# Design review: a minibinder against a carboxymuconolactone decarboxylase family protein

The binder covered a largely helical surface of its target, a bacterial carboxymuconolactone decarboxylase family protein. This surface included an arginine-rich patch, a helix mixing polar and nonpolar side chains, and a proline-rich loop near the C-terminus.

Target sequence: MGTTRPATWSRTTSSSSAGGTPVSEFTPRIDRRSFRRLAAPVADALAAIDSAAVAAGLEADLLELVKLRASQMNGCAFCVQYHLNVARAQQVAREKLDLLVAWREVDVYTDRERAALAWTEVLTEVELGVADDDFDEAREVFSENELAHLSAAIGAINAWNRISVGFRFAPELPGPRKLETV

Starting binder, 66 residues: MQEYADDLYRKVSEKSPRYGKVLKKLLDKILEENDEEQLYYVGFIFEEYLEDGMTHAVETLERLVQ

Computed backbone of the complex, before any changes:
């Protein structure tokens, strides 16, 4: 695999003001609120996978790094912003978030975090194959139970990445927002 | 900061006294430190809870304040 497709920068954002709201190439196909309304059981099932991983003893901050890294690799702007918001609420160290894209080059991660990030990259680029050495290295750090749960959590975030990119969910920035009365 | 925090606390506590207590512990520290950024990150989590009832990120914050 020695070739990457060139990025296309010639996207034309056509604005039509003939009696309608302008549409951009960044407009969601099915926005996040609609997805949650249409498929609440799916959203709940995916969230339960993460809860199970925490219950199995995986650190919540480690799992946010995992989800953020997969989201970077899959180019999911919504998920990148979402997991930055969550990680910052949990007070994950700033340097761990800022340097995550280059995590191999810095000494700010624990051994468990480094092993989890390596495994995340292997399972996110699963089409490149999963070598026995990749599994053995993960097993040196994680028990079988931990690795089963971590692997499922990586699968879940990859599923979210695909849904979010496919439907073009818009990133949700932190800050005060209007809350509707329930 | 204070108005947003008060409104958020009221709405969360009305929906869940349990998570209202979690939020109060977080807000007390946030306001003492005058940490507006942290207010909005924590606020994001509880706003998500208020909108869709998902508890997973709130439960993580609950464990952090215990």
């Amino acid at each position: 695999m020695g070739t990457t497709r060139p990025a296309t920068w010639s996207r034309t954002t056509s604005s039509s003001s003939a009696g309608g709201t302008p549409v951009s190439e960044f407009t969601p196909r099915i926005d996040r609120r609609s997805f949650r309304r249409l498929a609440a059981p799916v959203a709940d099932a995916l969230a339960a996978i993460d809860s199970a991983a925490v219950a199995a003893g995986l650190e919540a901050d480690l799992l946010e790094l995992v989800k953020l890294r997969a989201s970077q690799m899959n180019g999911c702007a919504f998920c990148v912003q979402y997991h930055l918001n969550v990680a910052r609420a949990q007070q994950v160290a700033r340097e761990k978030l800022d340097l995550l894209v280059a995590w191999r080059e810095v000494d700010v991660y624990t051994d468990r975090e480094r092993a989890a990030l390596a495994w995340t990259e292997v399972l996110t680029e699963v089409e490149l194959g999963v070598a026995d050495d990749d599994f053995d290295e993960a097993r040196e750090v994680f028990s079988e139970n931990e690795l089963a749960h971590l692997s499922a959590a990586i699968g879940a975030i990859n599923a979210w990445n695909r849904i979010s990119v496919g439907f073009r969910f818009a990133p949700e920035l932190p800050g005060p927002r209007k809350l509707e009365t329930v | 900061m204070q108005e947003y925090a008060d409104d958020l606390y009221r709405k969360v506590s009305e929906k869940s006294p349990r998570y209202g207590k979690v939020l109060k512990k977080l807000l007390d520290k946030i306001l003492e430190e005058n940490d507006e950024e942290q207010l909005y990150y924590v606020g994001f989590i509880f706003e998500e809870y208020l909108e869709d009832g998902m508890t997973h990120a709130v439960e993580t914050l609950e464990r952090l304040v215990q």

All structures and binding effects here were computed, and only experiments could confirm them.

At the start, binder helix 3 supplied most of the interface. Its Q38, Y41, F44 and I45 lay along the target stretch from Y82 to Q91, its Y40 rested against the proline-rich loop, and its E48, E51 and D52 faced target R32, R33 and R36. Binder helix 4 met target A47 and Q90. Each trial was compared with the parent, meaning the best design up to that point.

## Trial 1: E48Q

Predicted engagement of the target by the E48Q variant was essentially unchanged. On binder helix 3, E48 had formed salt bridges with target R32 and R36 while lying near the like-charged target E172. Glutamine gave up the bridges and hydrogen-bonded to E172, while binder E51 and D52 paired with R32. These gains may have offset the loss. The starting design remained the parent.

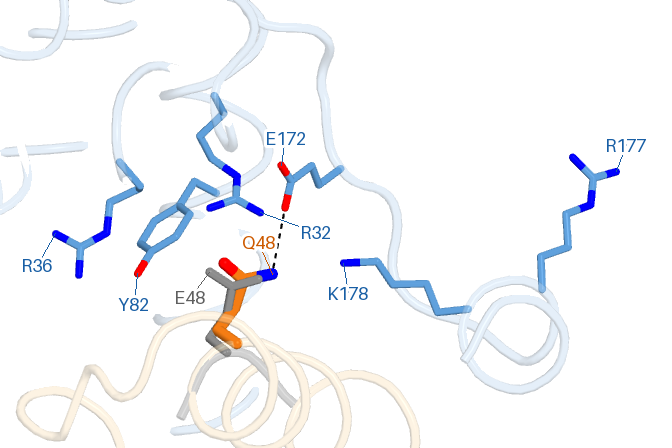
E48Q, with the old side chain in gray, the new one in orange, and target residues including R32, R36 and E172 in blue. These views use one predicted model apiece and draw its polar contacts as dashes; the text follows the consensus of the predictions, so the two can differ.

## Trial 2: Q38N

For the Q38N variant, modelled binding deteriorated. Early in helix 3, binder Q38 had hydrogen-bonded to the backbone of target R88 and A89 and leaned against target Q91. Asparagine, with the same amide on a chain one methylene shorter, only grazed these residues, suggesting that it lacked the reach. Q38 was retained.

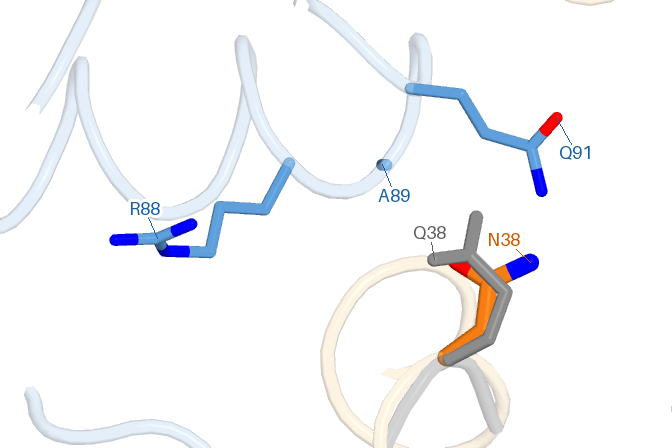
Q38N beside target R88, A89 and Q91.

## Trial 3: L50Y

With L50Y on the binder, computed affinity roughly matched the parent's. Although position 50 belonged to helix 3, neither leucine nor tyrosine made lasting contact with the target, so the ring and hydroxyl apparently had nothing to engage. The mutation was not kept.

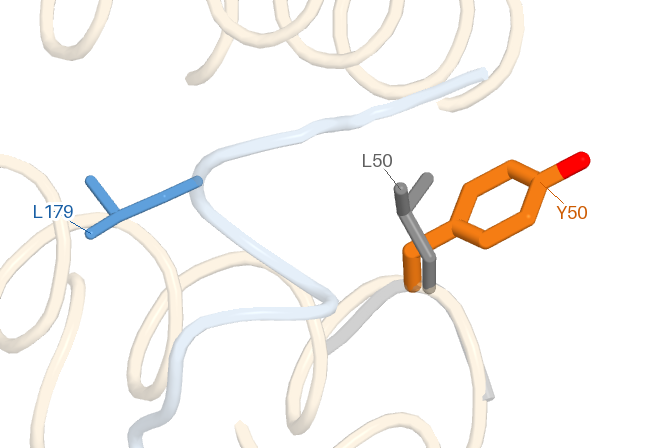
L50Y shown with target L179.

## Trial 4: R63E

Where R63E was made, the binder's predicted affinity was preserved. R63, on helix 4, had only brushed target V54, and glutamate found no stable partner. Nearby, binder T60 traded its packing against target Q90 for a hydrogen bond and settled against target A60. The charge reversal was probably too peripheral to matter, and the parent stood.

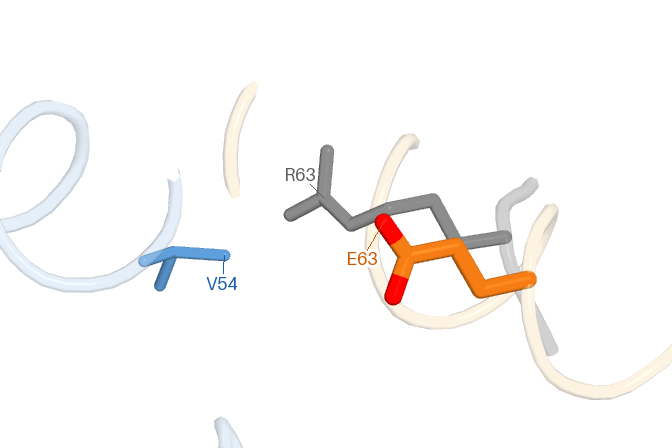
R63E near target V54.

## Trial 5: Y4M

Binding under Y4M was predicted to be impaired. Neither tyrosine nor methionine at this helix 1 position touched the target consistently, so direct contacts did not explain the decline. The binder did shift on the target, which could indicate an indirect effect on how its helices sat. Y4 stayed.

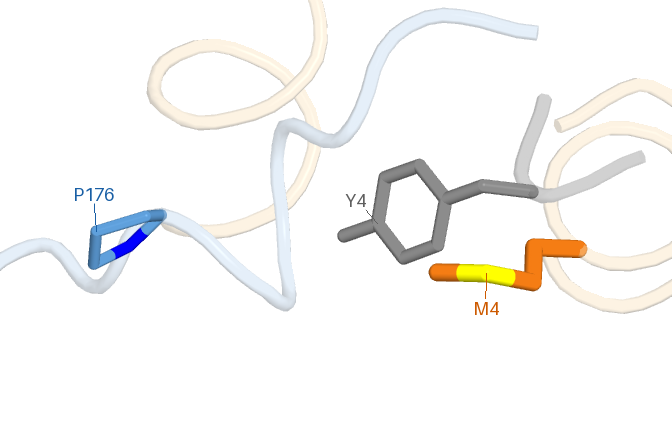
Y4M shown with target P176.

## Trial 6: F44M

Modelled engagement by the F44M variant waned sharply. In the middle of helix 3, binder F44 had nestled against target Y82 and N85, whereas methionine held only N85. Its neighbors loosened too: binder Y40 left target P176, and binder Y41 lost its hydrogen bond to target R88 and its contact with target P174.

New contacts from binder E48 and D52 to target R32, and from binder H56 to target K67, did not compensate. A flexible thioether probably could not replace a broad, rigid ring against Y82. The parent kept F44.

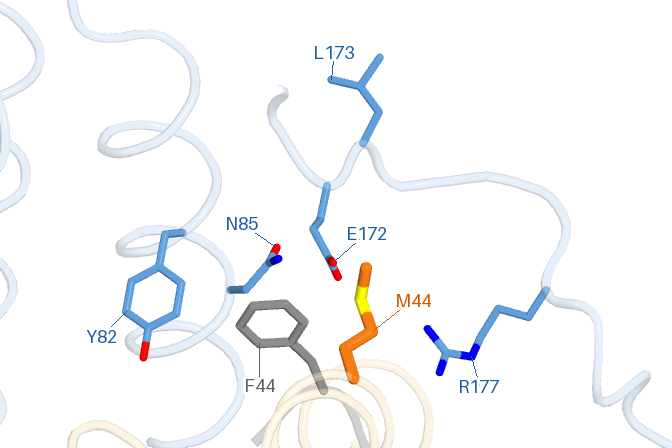
F44M among target residues including Y82, N85 and E172.

## Trial 7: Q38F

For the Q38F variant, binding was expected to stay about the same. Phenylalanine could not make glutamine's hydrogen bonds to the target backbone, but it lay against target A89 and Q91. Taken with Q38N, this suggested that either polar or nonpolar contact could serve, provided the side chain reached the surface. The mutation was not carried forward.

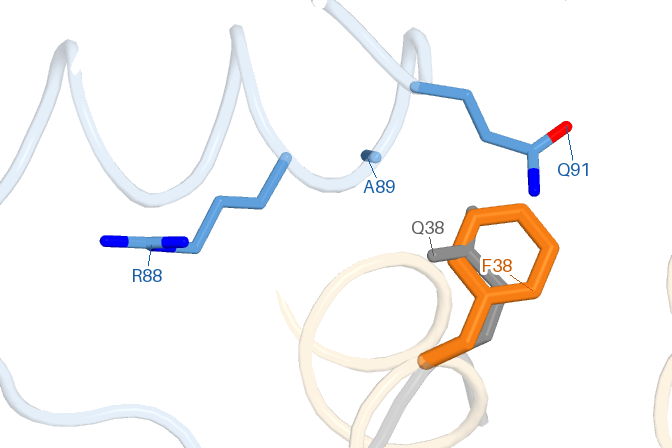
Q38F beside target R88, A89 and Q91.

## Trial 8: D52F

With D52F on the binder, predicted affinity increased relative to the parent. At the end of helix 3, D52 had touched target R36 and formed a salt bridge with it. Phenylalanine spread across target R32, R33 and R36, and elsewhere binder L39 met target L179.

Arginine offers an aliphatic stem and a flat guanidinium group, both good partners for an aromatic ring. With binder E48 and E51 already supplying negative charge, broader packing was plausibly worth more than the salt bridge. The D52F variant became the parent.

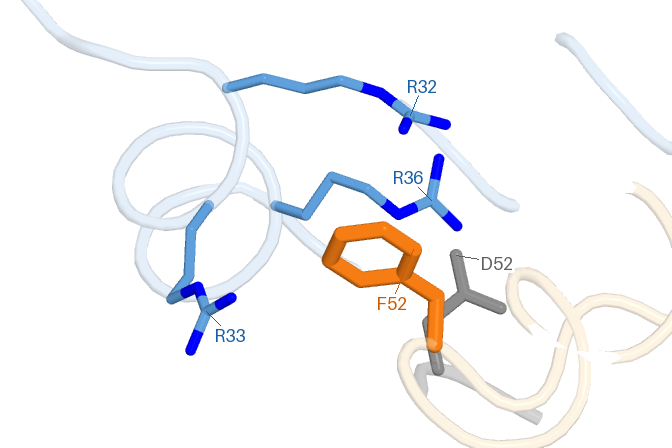
D52F facing target R32, R33 and R36.

## Trial 9: E36S

Where E36S was made, computed affinity held level. Binder E36, near the start of helix 3, had rested against target L179, and the shorter serine made no sustained contact. A salt bridge between binder E37 and target R94 also disappeared. These outlying interactions seemed to contribute little, and the parent was unchanged.

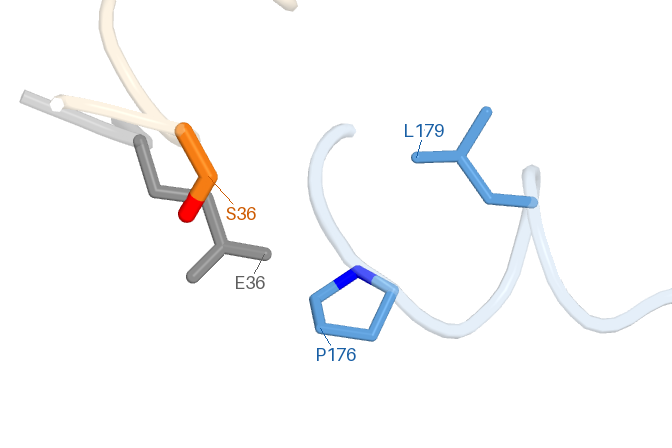
E36S shown with target P176 and L179.

## Trial 10: L64K

Modelled binding under L64K was improved. On helix 4, binder L64 had simply lain against target Q90. Lysine preserved that contact, hydrogen-bonded to the Q90 backbone and formed a salt bridge with target D61. Its hydrocarbon stem probably stood in for leucine while its amine reached polar partners. The gain came despite lost contacts between binder E37 and target R94, and between binder Q38 and target Q91. The parent became D52F/L64K.

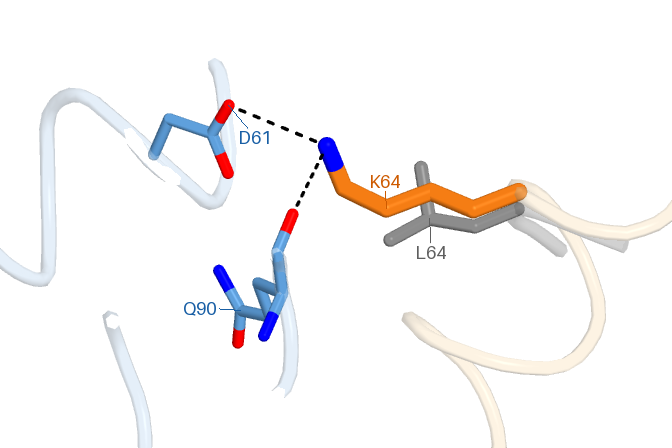
L64K beside target D61 and Q90.

## Trial 11: Y4Q

Predicted engagement by the Y4Q variant persisted at about the parent's level. In this parent, binder Y4 touched target L179. Glutamine did not, and binder E36 and L39 also withdrew from L179, suggesting that these contacts were dispensable. Y4M had been tried on a different parent, and the contacts left the contrast between them unexplained. Y4Q was not adopted.

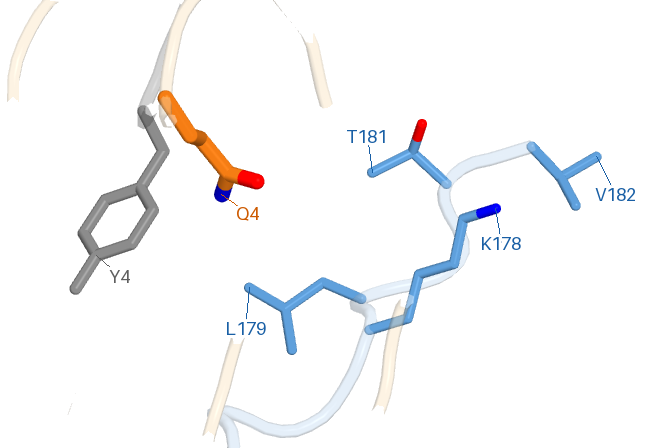
Y4Q shown with target K178, L179, T181 and V182.

## Trial 12: E48D

For the E48D variant, computed binding showed little change. Like glutamate in this parent, aspartate formed a salt bridge with target R32 and both touched and hydrogen-bonded to target Y82, although it also sat near the acidic target E172. Elsewhere, the binder gained contacts with target R33, Q91 and R94 and lost some with target K178 and L179. The shorter acid appeared to do much the same job, and the parent kept E48.

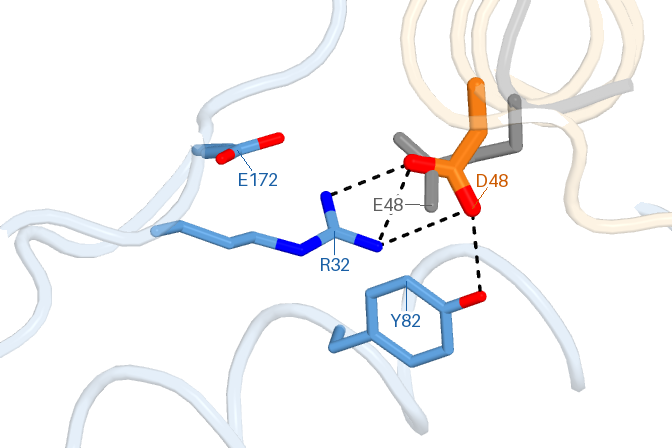
E48D among target R32, Y82 and E172.

## Trial 13: F44V

With F44V on the binder, predicted affinity fell far below the parent's. Binder F44 had pressed against target Y82, N85 and E172. The small, branched valine lost Y82 and only skimmed target N85, E172 and R177. Gains elsewhere, including a hydrogen bond from binder H56 to target D50, did not make up the difference. As with methionine, hydrophobicity seemed insufficient without the ring's size and shape. F44 was retained.

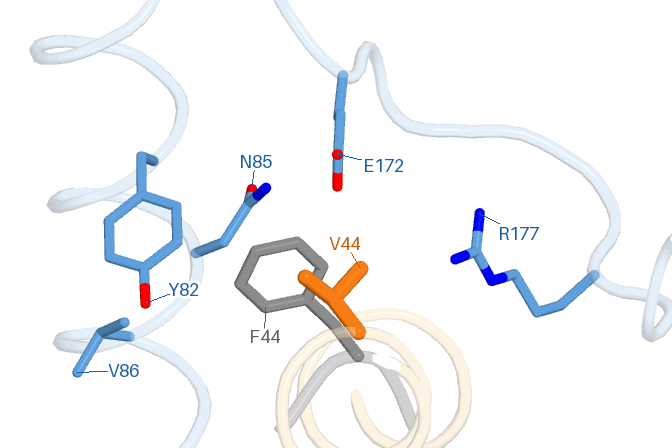
F44V among target residues including Y82, N85, E172 and R177.

## Trial 14: K64G

Where K64G was made, modelled affinity slipped. Glycine removed the salt bridge to target D61, along with the hydrogen bond and packing at target Q90. This supported the inference that the lysine side chain was useful, although glycine may also have destabilized helix 4. The parent kept K64.

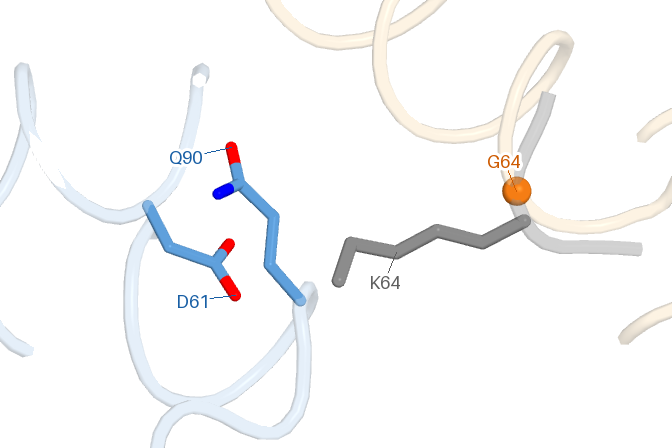
K64G beside target D61 and Q90.

## Trial 15: A57Y

Binding under A57Y was predicted to improve. On helix 4, binder A57 had scarcely reached target V86. Tyrosine fitted against target Y82 and V86 and hydrogen-bonded to target K67, suggesting that it filled unused space with a polar partner at the far end. The binder also shifted, gaining contacts with target R33 and Q91, losing some with target K178 and L179, and bringing its E48 near target E172. The benefit may therefore have involved more than the new ring's own contacts. A57Y was carried forward.

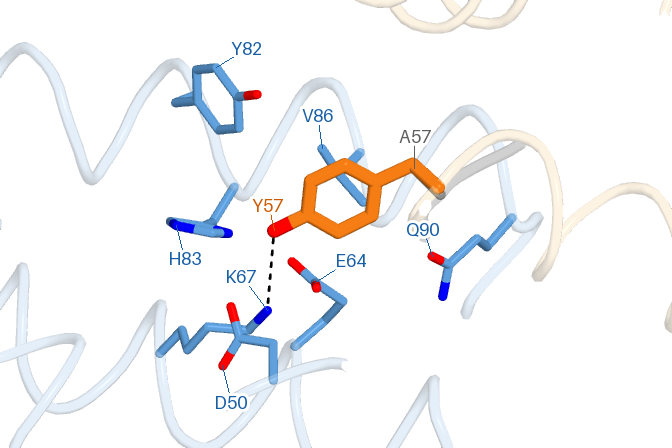
A57Y among target residues including K67, Y82 and V86.

## The final design

The best design overall was D52F/A57Y/L64K, with predicted binding far better than at the start and a confidently modelled interface.

Final sequence: MQEYADDLYRKVSEKSPRYGKVLKKLLDKILEENDEEQLYYVGFIFEEYLEFGMTHYVETLERKVQ

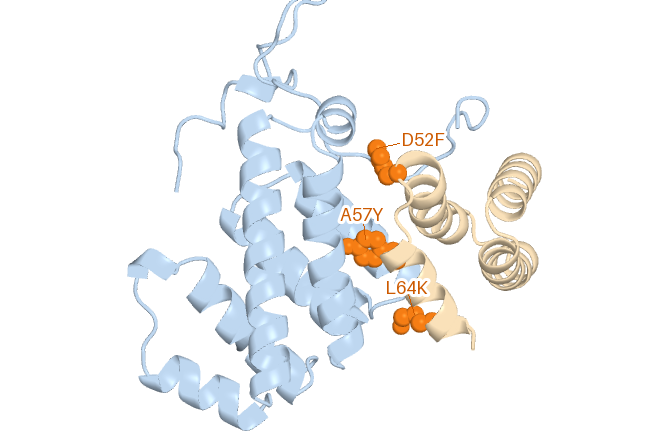
The whole final complex, with the target in pale blue, the binder in pale orange and the D52F/A57Y/L64K side chains as orange spheres.

## What this target wants from a binder

The predictions favored an interface built around phenylalanine at binder position 44, set against target Y82 and N85. Binder Y40, Y41 and I45 surrounded it with further contacts, though none was mutated. Binder position 38 appeared to need enough reach to meet target A89 and Q91, which glutamine and phenylalanine both had.

Beyond that core, the models preferred an aromatic ring at binder position 52 across the target's arginine patch, tyrosine at 57 between target K67, Y82 and V86, and lysine at 64 reaching target D61 and Q90. The mutations tried at binder positions 36, 48, 50 and 63 made little predicted difference.

Above all, the predictions argued against replacing binder F44 with a smaller, nonaromatic side chain. They also disfavored shortening Q38 to asparagine, stripping the side chain from position 64 and, for reasons that remained unclear, placing methionine at position 4.